# Substitutions in a nanobody against an Hfq-related protein

The target was an Hfq-related domain-containing protein from Synechococcales.

Target sequence: MQSVLGRGGDGFDASQPGIRHIQGLIRHGSPLKLTLLAGEQLQGVLRWQDQDYLAISQEGQPLTLVNRHAIAMLQSLA

Starting nanobody, numbered sequentially along the chain: QVQLVESGGGLVQAGGSLRLSCAASGSISSIPVIGWYRQAPGKERELVAAILSSGRTYYADSVKGRFTISRDNAKNTVYLQMNSLKPEDTAVYYCNFPEVRGPIITLGGGGYWGKGTPVTVSS

The two are predicted to dock like this:
Amino acid sequence: MQSVLGRGGDGFDASQPGIRHIQGLIRHGSPLKLTLLAGEQLQGVLRWQDQDYLAISQEGQPLTLVNRHAIAMLQSLA
Amino acid sequence: QVQLVESGGGLVQAGGSLRLSCAASGSISSIPVIGWYRQAPGKERELVAAILSSGRTYYADSVKGRFTISRDNAKNTVYLQMNSLKPEDTAVYYCNFPEVRGPIITLGGGGYWGKGTPVTVSS
Repeated sequence: MQSVLGRGGDGFDASQPGIRHIQGLIRHGSPLKLTLLAGEQLQGVLRWQDQDYLAISQEGQPLTLVNRHAIAMLQSLA
Repeated sequence: QVQLVESGGGLVQAGGSLRLSCAASGSISSIPVIGWYRQAPGKERELVAAILSSGRTYYADSVKGRFTISRDNAKNTVYLQMNSLKPEDTAVYYCNFPEVRGPIITLGGGGYWGKGTPVTVSS
């Protein structure tokens, strides 16, 4: 049932400029810094994203998922 | 306290298949992500596959297309189906839950690693 593989309806729209920018960072492996609403900062390379999370990889660290709605700022370091 | 116990490992010929089980002592329905990891002798533990509570799955490039992670919340069990096994897959396999700190979820950060289940793939 290919018609049940819908990608819409959950509010995640890959055509949005911010989401497309993040997809570009993932594709190119660009280093970046995330600043969270509470002020904590993470630095690394984004591995993937979905409607709930950004996955960030830091050298020597476990893979970390960050709730996308808690991100105040994303800065490219390249 | 929810505990995770790995099983299903063994000795298998290259090209063969194994199915690993990660049995929880309690409910896993509220755990946002569970991962399978492996550690070969002299190497660091690496993430092999992860499954979110939403059902989304993620795989290391080295196993993509050969391994399948799944979860059965009614049985509180996570499975790793390993097909087309290679000698390079030889390792002790572990499952673990994440560390959750507000919006930050660290895979494999749950603080407890079991004994694991050893997998040996002979050529």

All structures and outcomes here came from computed predictions, not from measurements of binding.

## Design 1: P103W

With P103W in the binder's CDR3, the modelled interface deteriorated sharply relative to the starting design, which remained the parent. P103 had made a backbone hydrogen bond with target N67 and rested against helical A70. The tryptophan variant could not be placed reliably on the target. Proline is compact and restricts the backbone, so added bulk, lost rigidity or both may have been responsible.

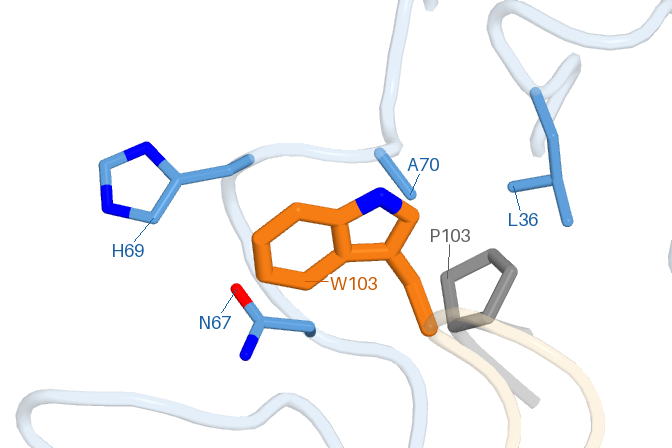
P103W near target L36, N67, H69 and A70, with the old side chain gray, the new one orange and target residues blue. Dashes in these pictures mark polar contacts in a single prediction; the description keeps to bonds found in a majority of the models.

## Design 2: I105V and L107I

The CDR3 substitutions I105V and L107I caused a large deterioration in the modelled interface and were discarded. In the parent, binder I105 and L107 formed backbone hydrogen bonds with target L65 and L63, respectively, much as neighboring strands do. I105 also lay against target Y53, and L107 against both leucines.

No dependable binding mode emerged for the variant. Valine is shorter than isoleucine, and isoleucine branches closer to the backbone than leucine. The result suggested that shape mattered here as well as hydrophobicity, although either substitution could have been the cause.

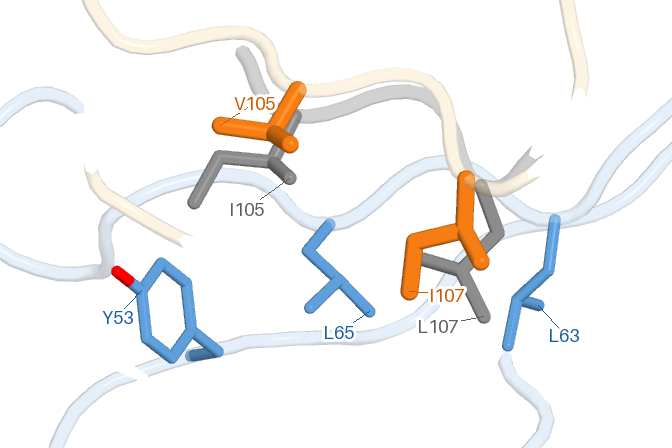
I105V and L107I beside target Y53, L63 and L65.

## Design 3: R101Y and I104M

The modelled interface deteriorated greatly when CDR3 received R101Y and I104M, so the parent was kept. Binder R101 had formed a salt bridge with target E40, whereas the uncharged tyrosine found no lasting partner. Binder I104 had touched the target's strand residues L36 and E40, and methionine instead reached L36, L42 and T64. Since position 104 stayed engaged, the missing charge pair was a plausible explanation, but the two effects were not separated.

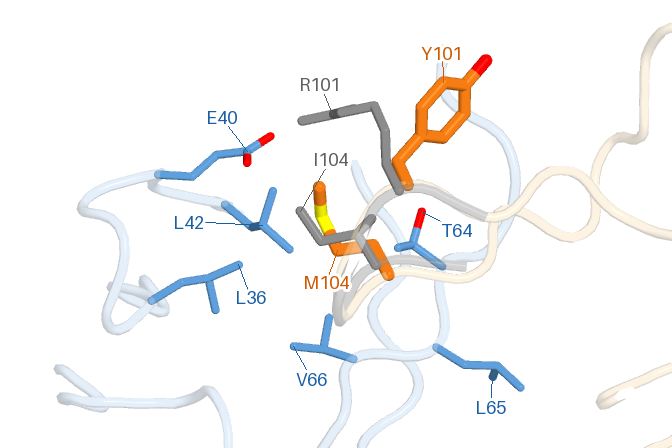
R101Y and I104M with target L36, E40, L42, T64, L65 and V66.

## Design 4: P32L

P32L, in CDR1, made the modelled interface deteriorate markedly and was not retained. Proline and leucine each only grazed target Y53, so the direct contacts explained little. Elsewhere, binder L107 lost contact with target L65. The proline may have helped shape the binder in a way that positioned CDR3.

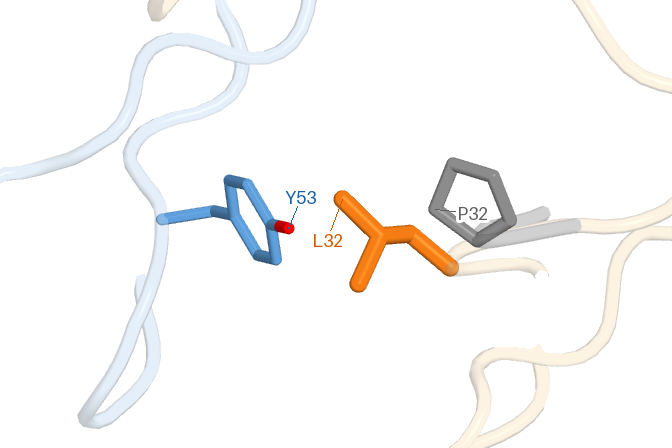
P32L next to target Y53.

## Design 5: I104F and L107D

Combining I104F and L107D in CDR3 led to a severe deterioration of the modelled interface, and both were dropped. The variant's position on the target was uncertain. Phenylalanine put a rigid ring where binder I104 had fitted against target L36 and E40, while aspartate put a charge where binder L107 had met target L63 and L65. Crowding and the cost of stripping water from a carboxylate were both possible causes.

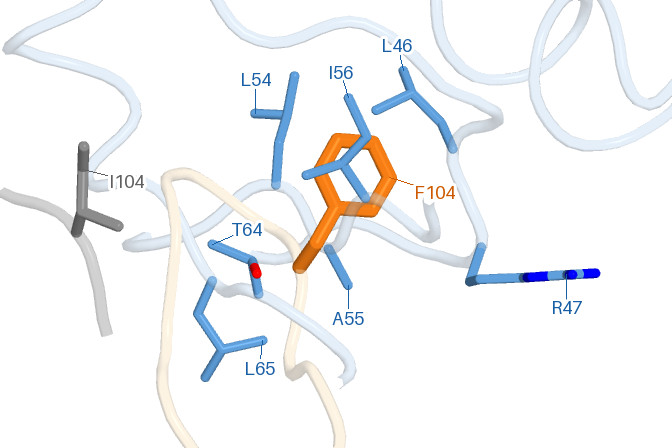
I104F, with the variant laid onto the earlier design's pose, near target L46, R47, L54, A55, I56, T64 and L65.

## Design 6: L107F

After the single CDR3 substitution L107F, the modelled interface deteriorated steeply, and the parent stood. Binder L107 had combined a backbone hydrogen bond to target L63 with nonpolar contact against L63 and L65. With phenylalanine, the prediction settled on no trustworthy arrangement. Because the ring was also hydrophobic, its larger, flatter shape was the likelier difficulty.

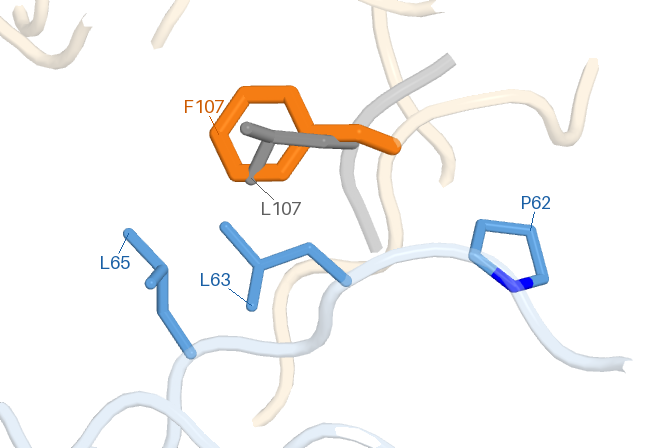
L107F beside target P62, L63 and L65.

## Design 7: Y58F

The modelled interface deteriorated with Y58F in CDR2, and the substitution was set aside. Binder Y58 had leaned against target W48 and hydrogen-bonded to D50 in a nearby target loop. Phenylalanine preserved the aromatic contact but lacked the hydroxyl for that bond. This suggested that D50 benefited from a hydrogen-bond donor in this part of the binder.

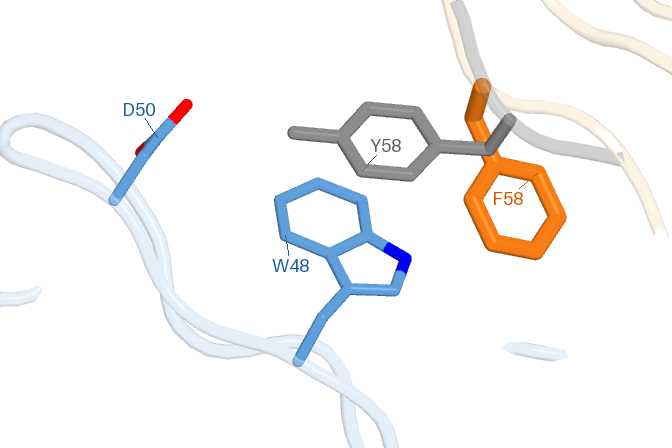
Y58F with target W48 and D50.

## Design 8: R56S and Y58H

With R56S and Y58H together in CDR2, the modelled interface improved, and this design became the parent. Serine at binder position 56 still touched target D50 but gave up arginine's salt bridge. Histidine at 58 stayed against target W48 without tyrosine's hydrogen bond to D50.

However, binder S54 gained a hydrogen bond to target D50, and binder V33 came into contact with target L65. The smaller side chains may have let the binder settle differently, with S54 supplying the donor that the phenylalanine variant had lacked. Neither substitution could be credited alone.

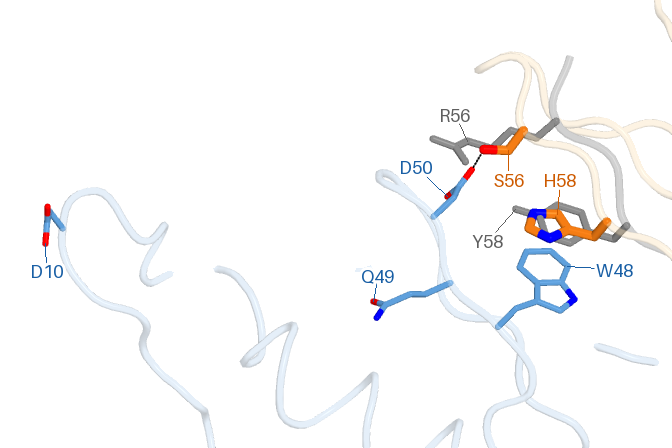
R56S and Y58H near target D10, W48, Q49 and D50.

## Design 9: S53R and T106N

S53R in CDR2 and T106N in CDR3 improved the modelled interface, and both were carried forward. Binder position 53 had no persistent contact with the target as either serine or arginine. At 106, threonine had rested against target P62, whereas asparagine hydrogen-bonded to target T64. Its longer amide side chain seemed suited to reaching this polar strand residue, though an indirect contribution from the arginine could not be excluded.

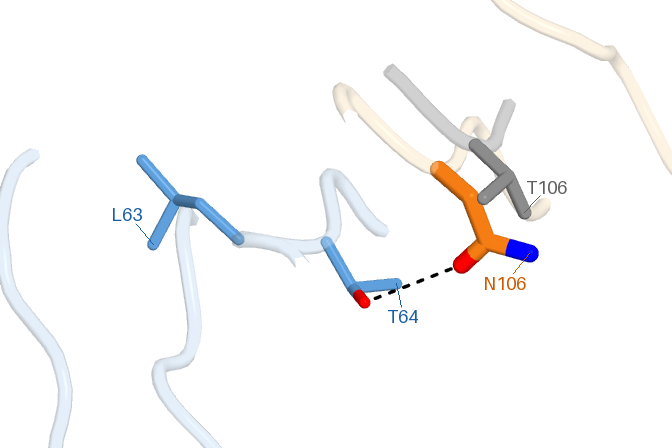
T106N near target L63 and T64, with the old binder laid onto the new pose.

## Design 10: S56Y

The CDR2 substitution S56Y brought an improvement in the modelled interface and gave a new parent. Serine had touched only target D50, while tyrosine lay against both D50 and W48. A broad aromatic ring can cover tryptophan surface beyond the reach of serine, and that extra packing probably accounted for the gain.

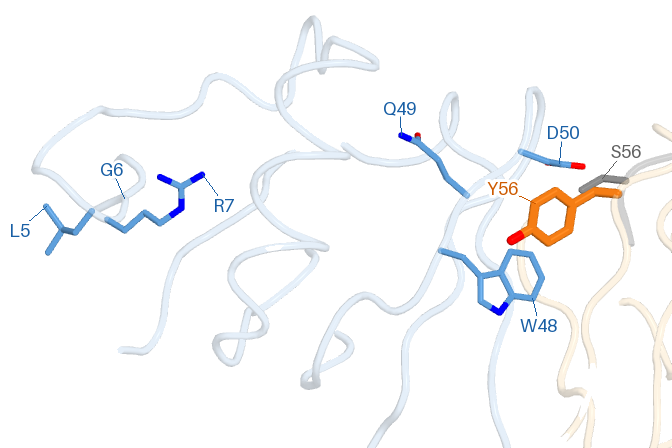
S56Y among target L5, G6, R7, W48, Q49 and D50.

## Design 11: Y56R and N106K

When Y56R in CDR2 was paired with N106K in CDR3, the modelled interface deteriorated, and neither was kept. Like tyrosine, arginine touched target W48 and D50. Binder N106 lay against target P62 in this parent, and lysine kept that contact while adding a hydrogen bond to target Q61.

The changes spread further. Binder V33 gained contact with target L65, and binder L52 moved from target D50 to Y53. Binder R101 lost its salt bridge to target E40, and binder L107 lost contact with target L65. These CDR3 losses may have outweighed the new interactions.

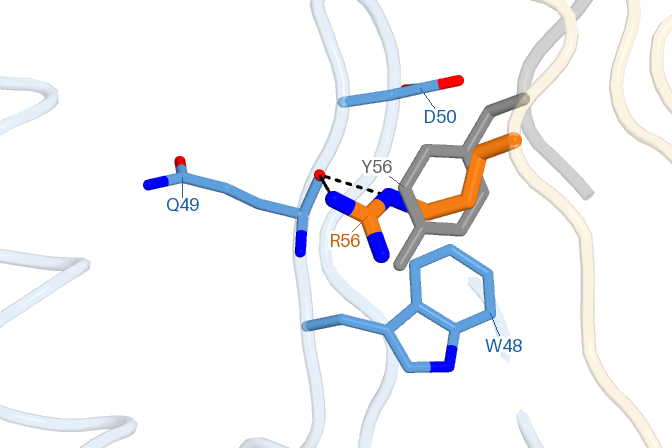
Y56R beside target W48, Q49 and D50.

## Design 12: P103G and G108I

A large deterioration of the modelled interface followed P103G and G108I in CDR3, leaving the parent unchanged. Binder P103 had engaged target N67 and A70, while G108 had only brushed target P62. The variant had no well-defined placement. Glycine would loosen the backbone at 103, and isoleucine would restrict it and add bulk at 108. Together with P103W, this was consistent with a need for proline's geometry, although G108I may also have contributed.

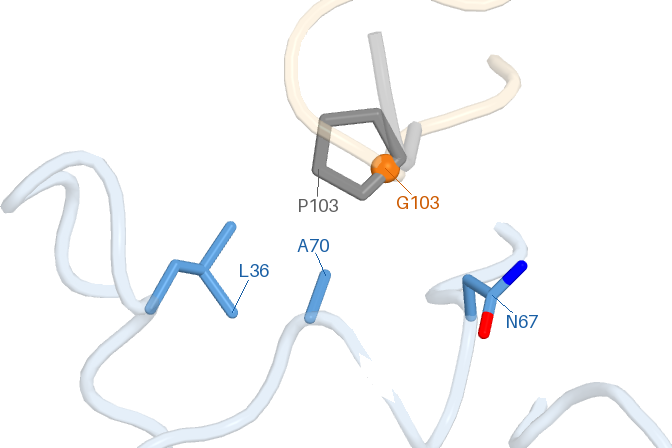
P103G near target L36, N67 and A70.

## Design 13: I31R

I31R, in CDR1, left the modelled interface essentially unchanged and was not adopted. Neither isoleucine nor arginine held a consistent contact with the target. The position apparently lay outside the interface, where even a new charge mattered little.

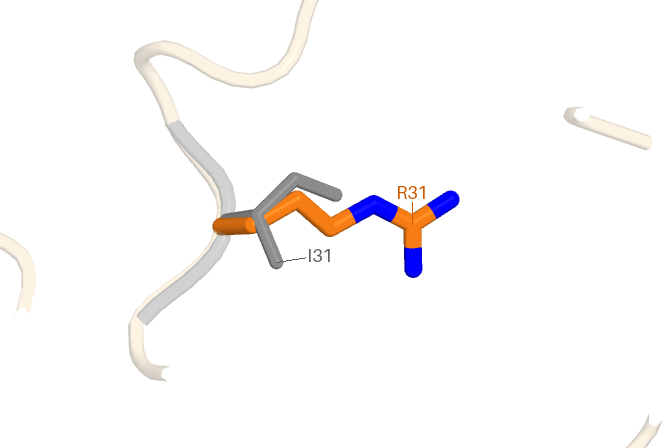
I31R, with the old binder laid onto the new pose and no target residue close enough to be drawn.

## Design 14: I105S and N106L

The modelled interface deteriorated heavily with I105S and N106L in CDR3, and the pair was rejected. In the parent, binder I105 sat against target Y53 and L65 and made a backbone hydrogen bond to L65, while binder N106 touched target P62. The variant could not be docked with any certainty. Serine removed most of the nonpolar side chain at 105, which leucine next door would be unlikely to replace, since adjacent side chains in an extended segment point opposite ways.

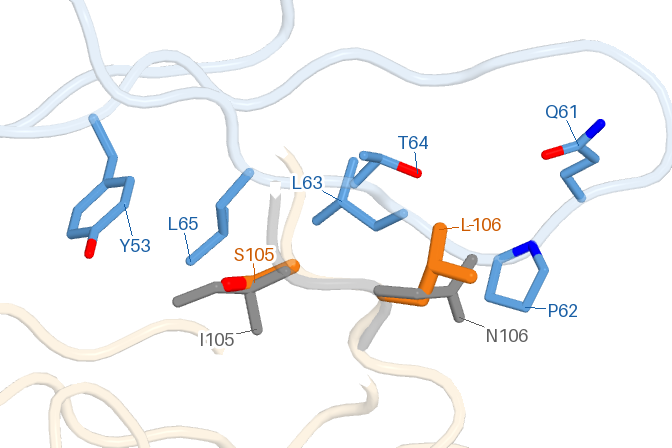
I105S and N106L, with the variant laid onto the earlier design's pose, near target Y53, Q61, P62, L63, T64 and L65.

## Design 15: Y56R and I105V

Y56R in CDR2 with I105V in CDR3 made the modelled interface deteriorate substantially, so the parent was retained. Valine preserved the contacts with target Y53 and L65, including the backbone hydrogen bond. Arginine formed a salt bridge with target D50 but lost tyrosine's contact with W48. Binder S54 also lost its hydrogen bond to target D50 and its contact with Q51, and binder L52 shifted from target D50 to Y53. The salt bridge apparently did not compensate for a disturbed CDR2, looser packing by the shorter valine, or both.

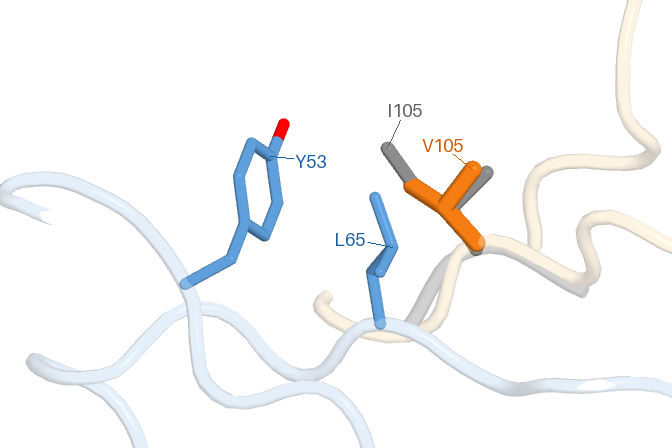
I105V against target Y53 and L65.

## Design 16: Y56R and R101V

With Y56R in CDR2 and R101V in CDR3, the modelled interface deteriorated sharply, and the design was discarded. R56 touched target W48 and formed a salt bridge with D50, but V101 gave up the bridge to target E40 and found no replacement. Binder H58 lost a hydrogen bond that it made to target W48 in the parent, binder S54 lost contact with target Q51, and binder L52 again exchanged target D50 for Y53.

Every design seen to lose the E40 salt bridge had fared worse, which supported a role for R101, although each had also carried a substitution elsewhere.

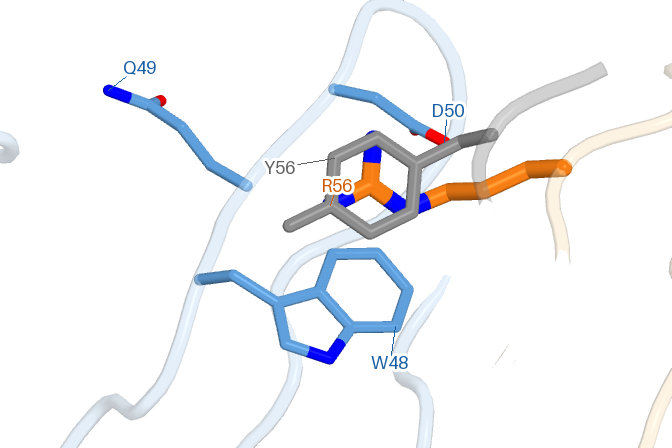
Y56R with target W48, Q49 and D50.

## Design 17: I105S

On its own, I105S in CDR3 produced a large deterioration in the modelled interface and was not kept. No credible placement replaced the parent's, in which isoleucine had packed against target Y53 and L65. I105S was therefore sufficient for such a loss without N106L. Serine could in principle make the same backbone hydrogen bond to target L65, so the missing hydrophobic side chain was the likely cause.

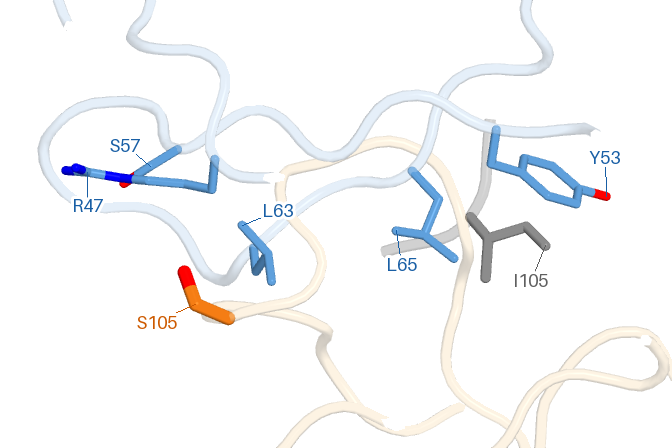
I105S, with the variant laid onto the earlier design's pose, near target R47, Y53, S57, L63 and L65.

## Design 18: S54N and I105E

The modelled interface deteriorated severely on adding S54N in CDR2 and I105E in CDR3, and the parent stayed. Binder S54 had hydrogen-bonded to target D50 and touched Q51, but the variant's contacts could not be assigned reliably. Asparagine might have been too long for the same bond, and glutamate placed a charge at the nonpolar site against target Y53 and L65. The result with I105S made position 105 the stronger suspect.

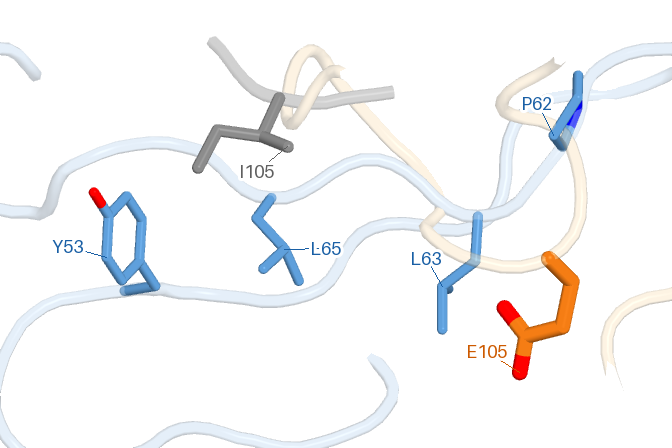
I105E, with the variant laid onto the earlier design's pose, near target Y53, P62, L63 and L65.

## Design 19: I105E and N106S

The CDR3 pair I105E and N106S caused the modelled interface to deteriorate greatly and was dropped. The parent had held binder I105 against target Y53 and L65, and N106 against target P62, whereas the variant's orientation remained unresolved. Glutamate had now fared poorly with two different partner substitutions, suggesting that the site disfavored a charged side chain.

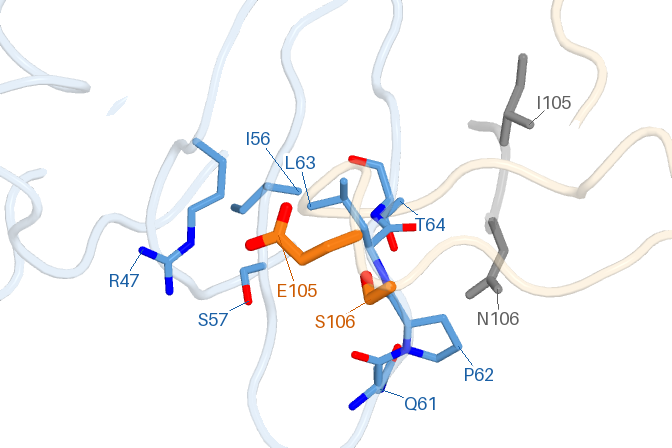
I105E and N106S, with the variant laid onto the earlier design's pose, near target R47, I56, S57, Q61, P62, L63 and T64.

## The final design and the target's preferences

Design 10 was the best overall. It differed from the start by S53R, R56Y, Y58H and T106N, and its modelled interface was greatly improved and confidently predicted.

Final sequence: QVQLVESGGGLVQAGGSLRLSCAASGSISSIPVIGWYRQAPGKERELVAAILRSGYTHYADSVKGRFTISRDNAKNTVYLQMNSLKPEDTAVYYCNFPEVRGPIINLGGGGYWGKGTPVTVSS

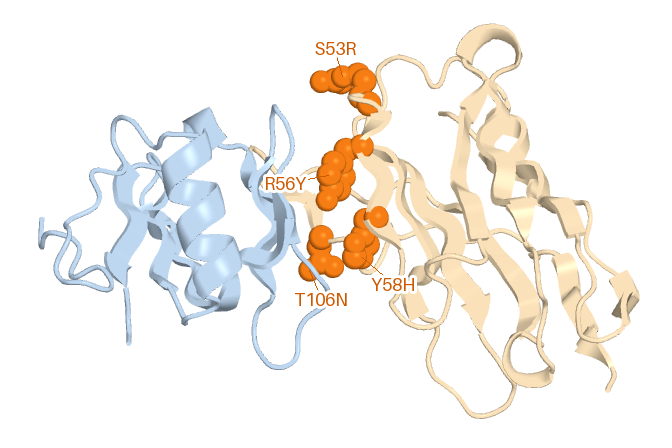
The whole final complex, with the target pale blue, the binder pale orange and the side chains that differ from the start shown as orange spheres.

The predictions favored a closely fitted CDR3, with backbone hydrogen bonds from binder P103, I105 and L107 to target N67, L65 and L63. The preferred side chains were proline at 103 against target A70, isoleucine at 105 against target Y53 and L65, and leucine at 107 against target L63 and L65. Binder I104 supplied aliphatic contact with target L36 and L42, and R101 a positive charge for target E40. N106 accompanied an improvement, but finally lay against target P62 without its earlier hydrogen bond to T64.

In CDR2, the predictions favored packing and neutral hydrogen bonds around target W48 and D50. Binder Y56 covered both, H58 hydrogen-bonded to W48 and touched target L63, and the small S54 hydrogen-bonded to D50. Binder L52 lay against target W48, D50 and L65.

The predictions argued against bulky aromatics at binder positions 103 and 107, small polar or charged residues at 105, and leucine in place of P32. With less certainty, because these substitutions came in pairs, they also disfavored removing R101 or exchanging Y56 for arginine, even when arginine formed a salt bridge with target D50.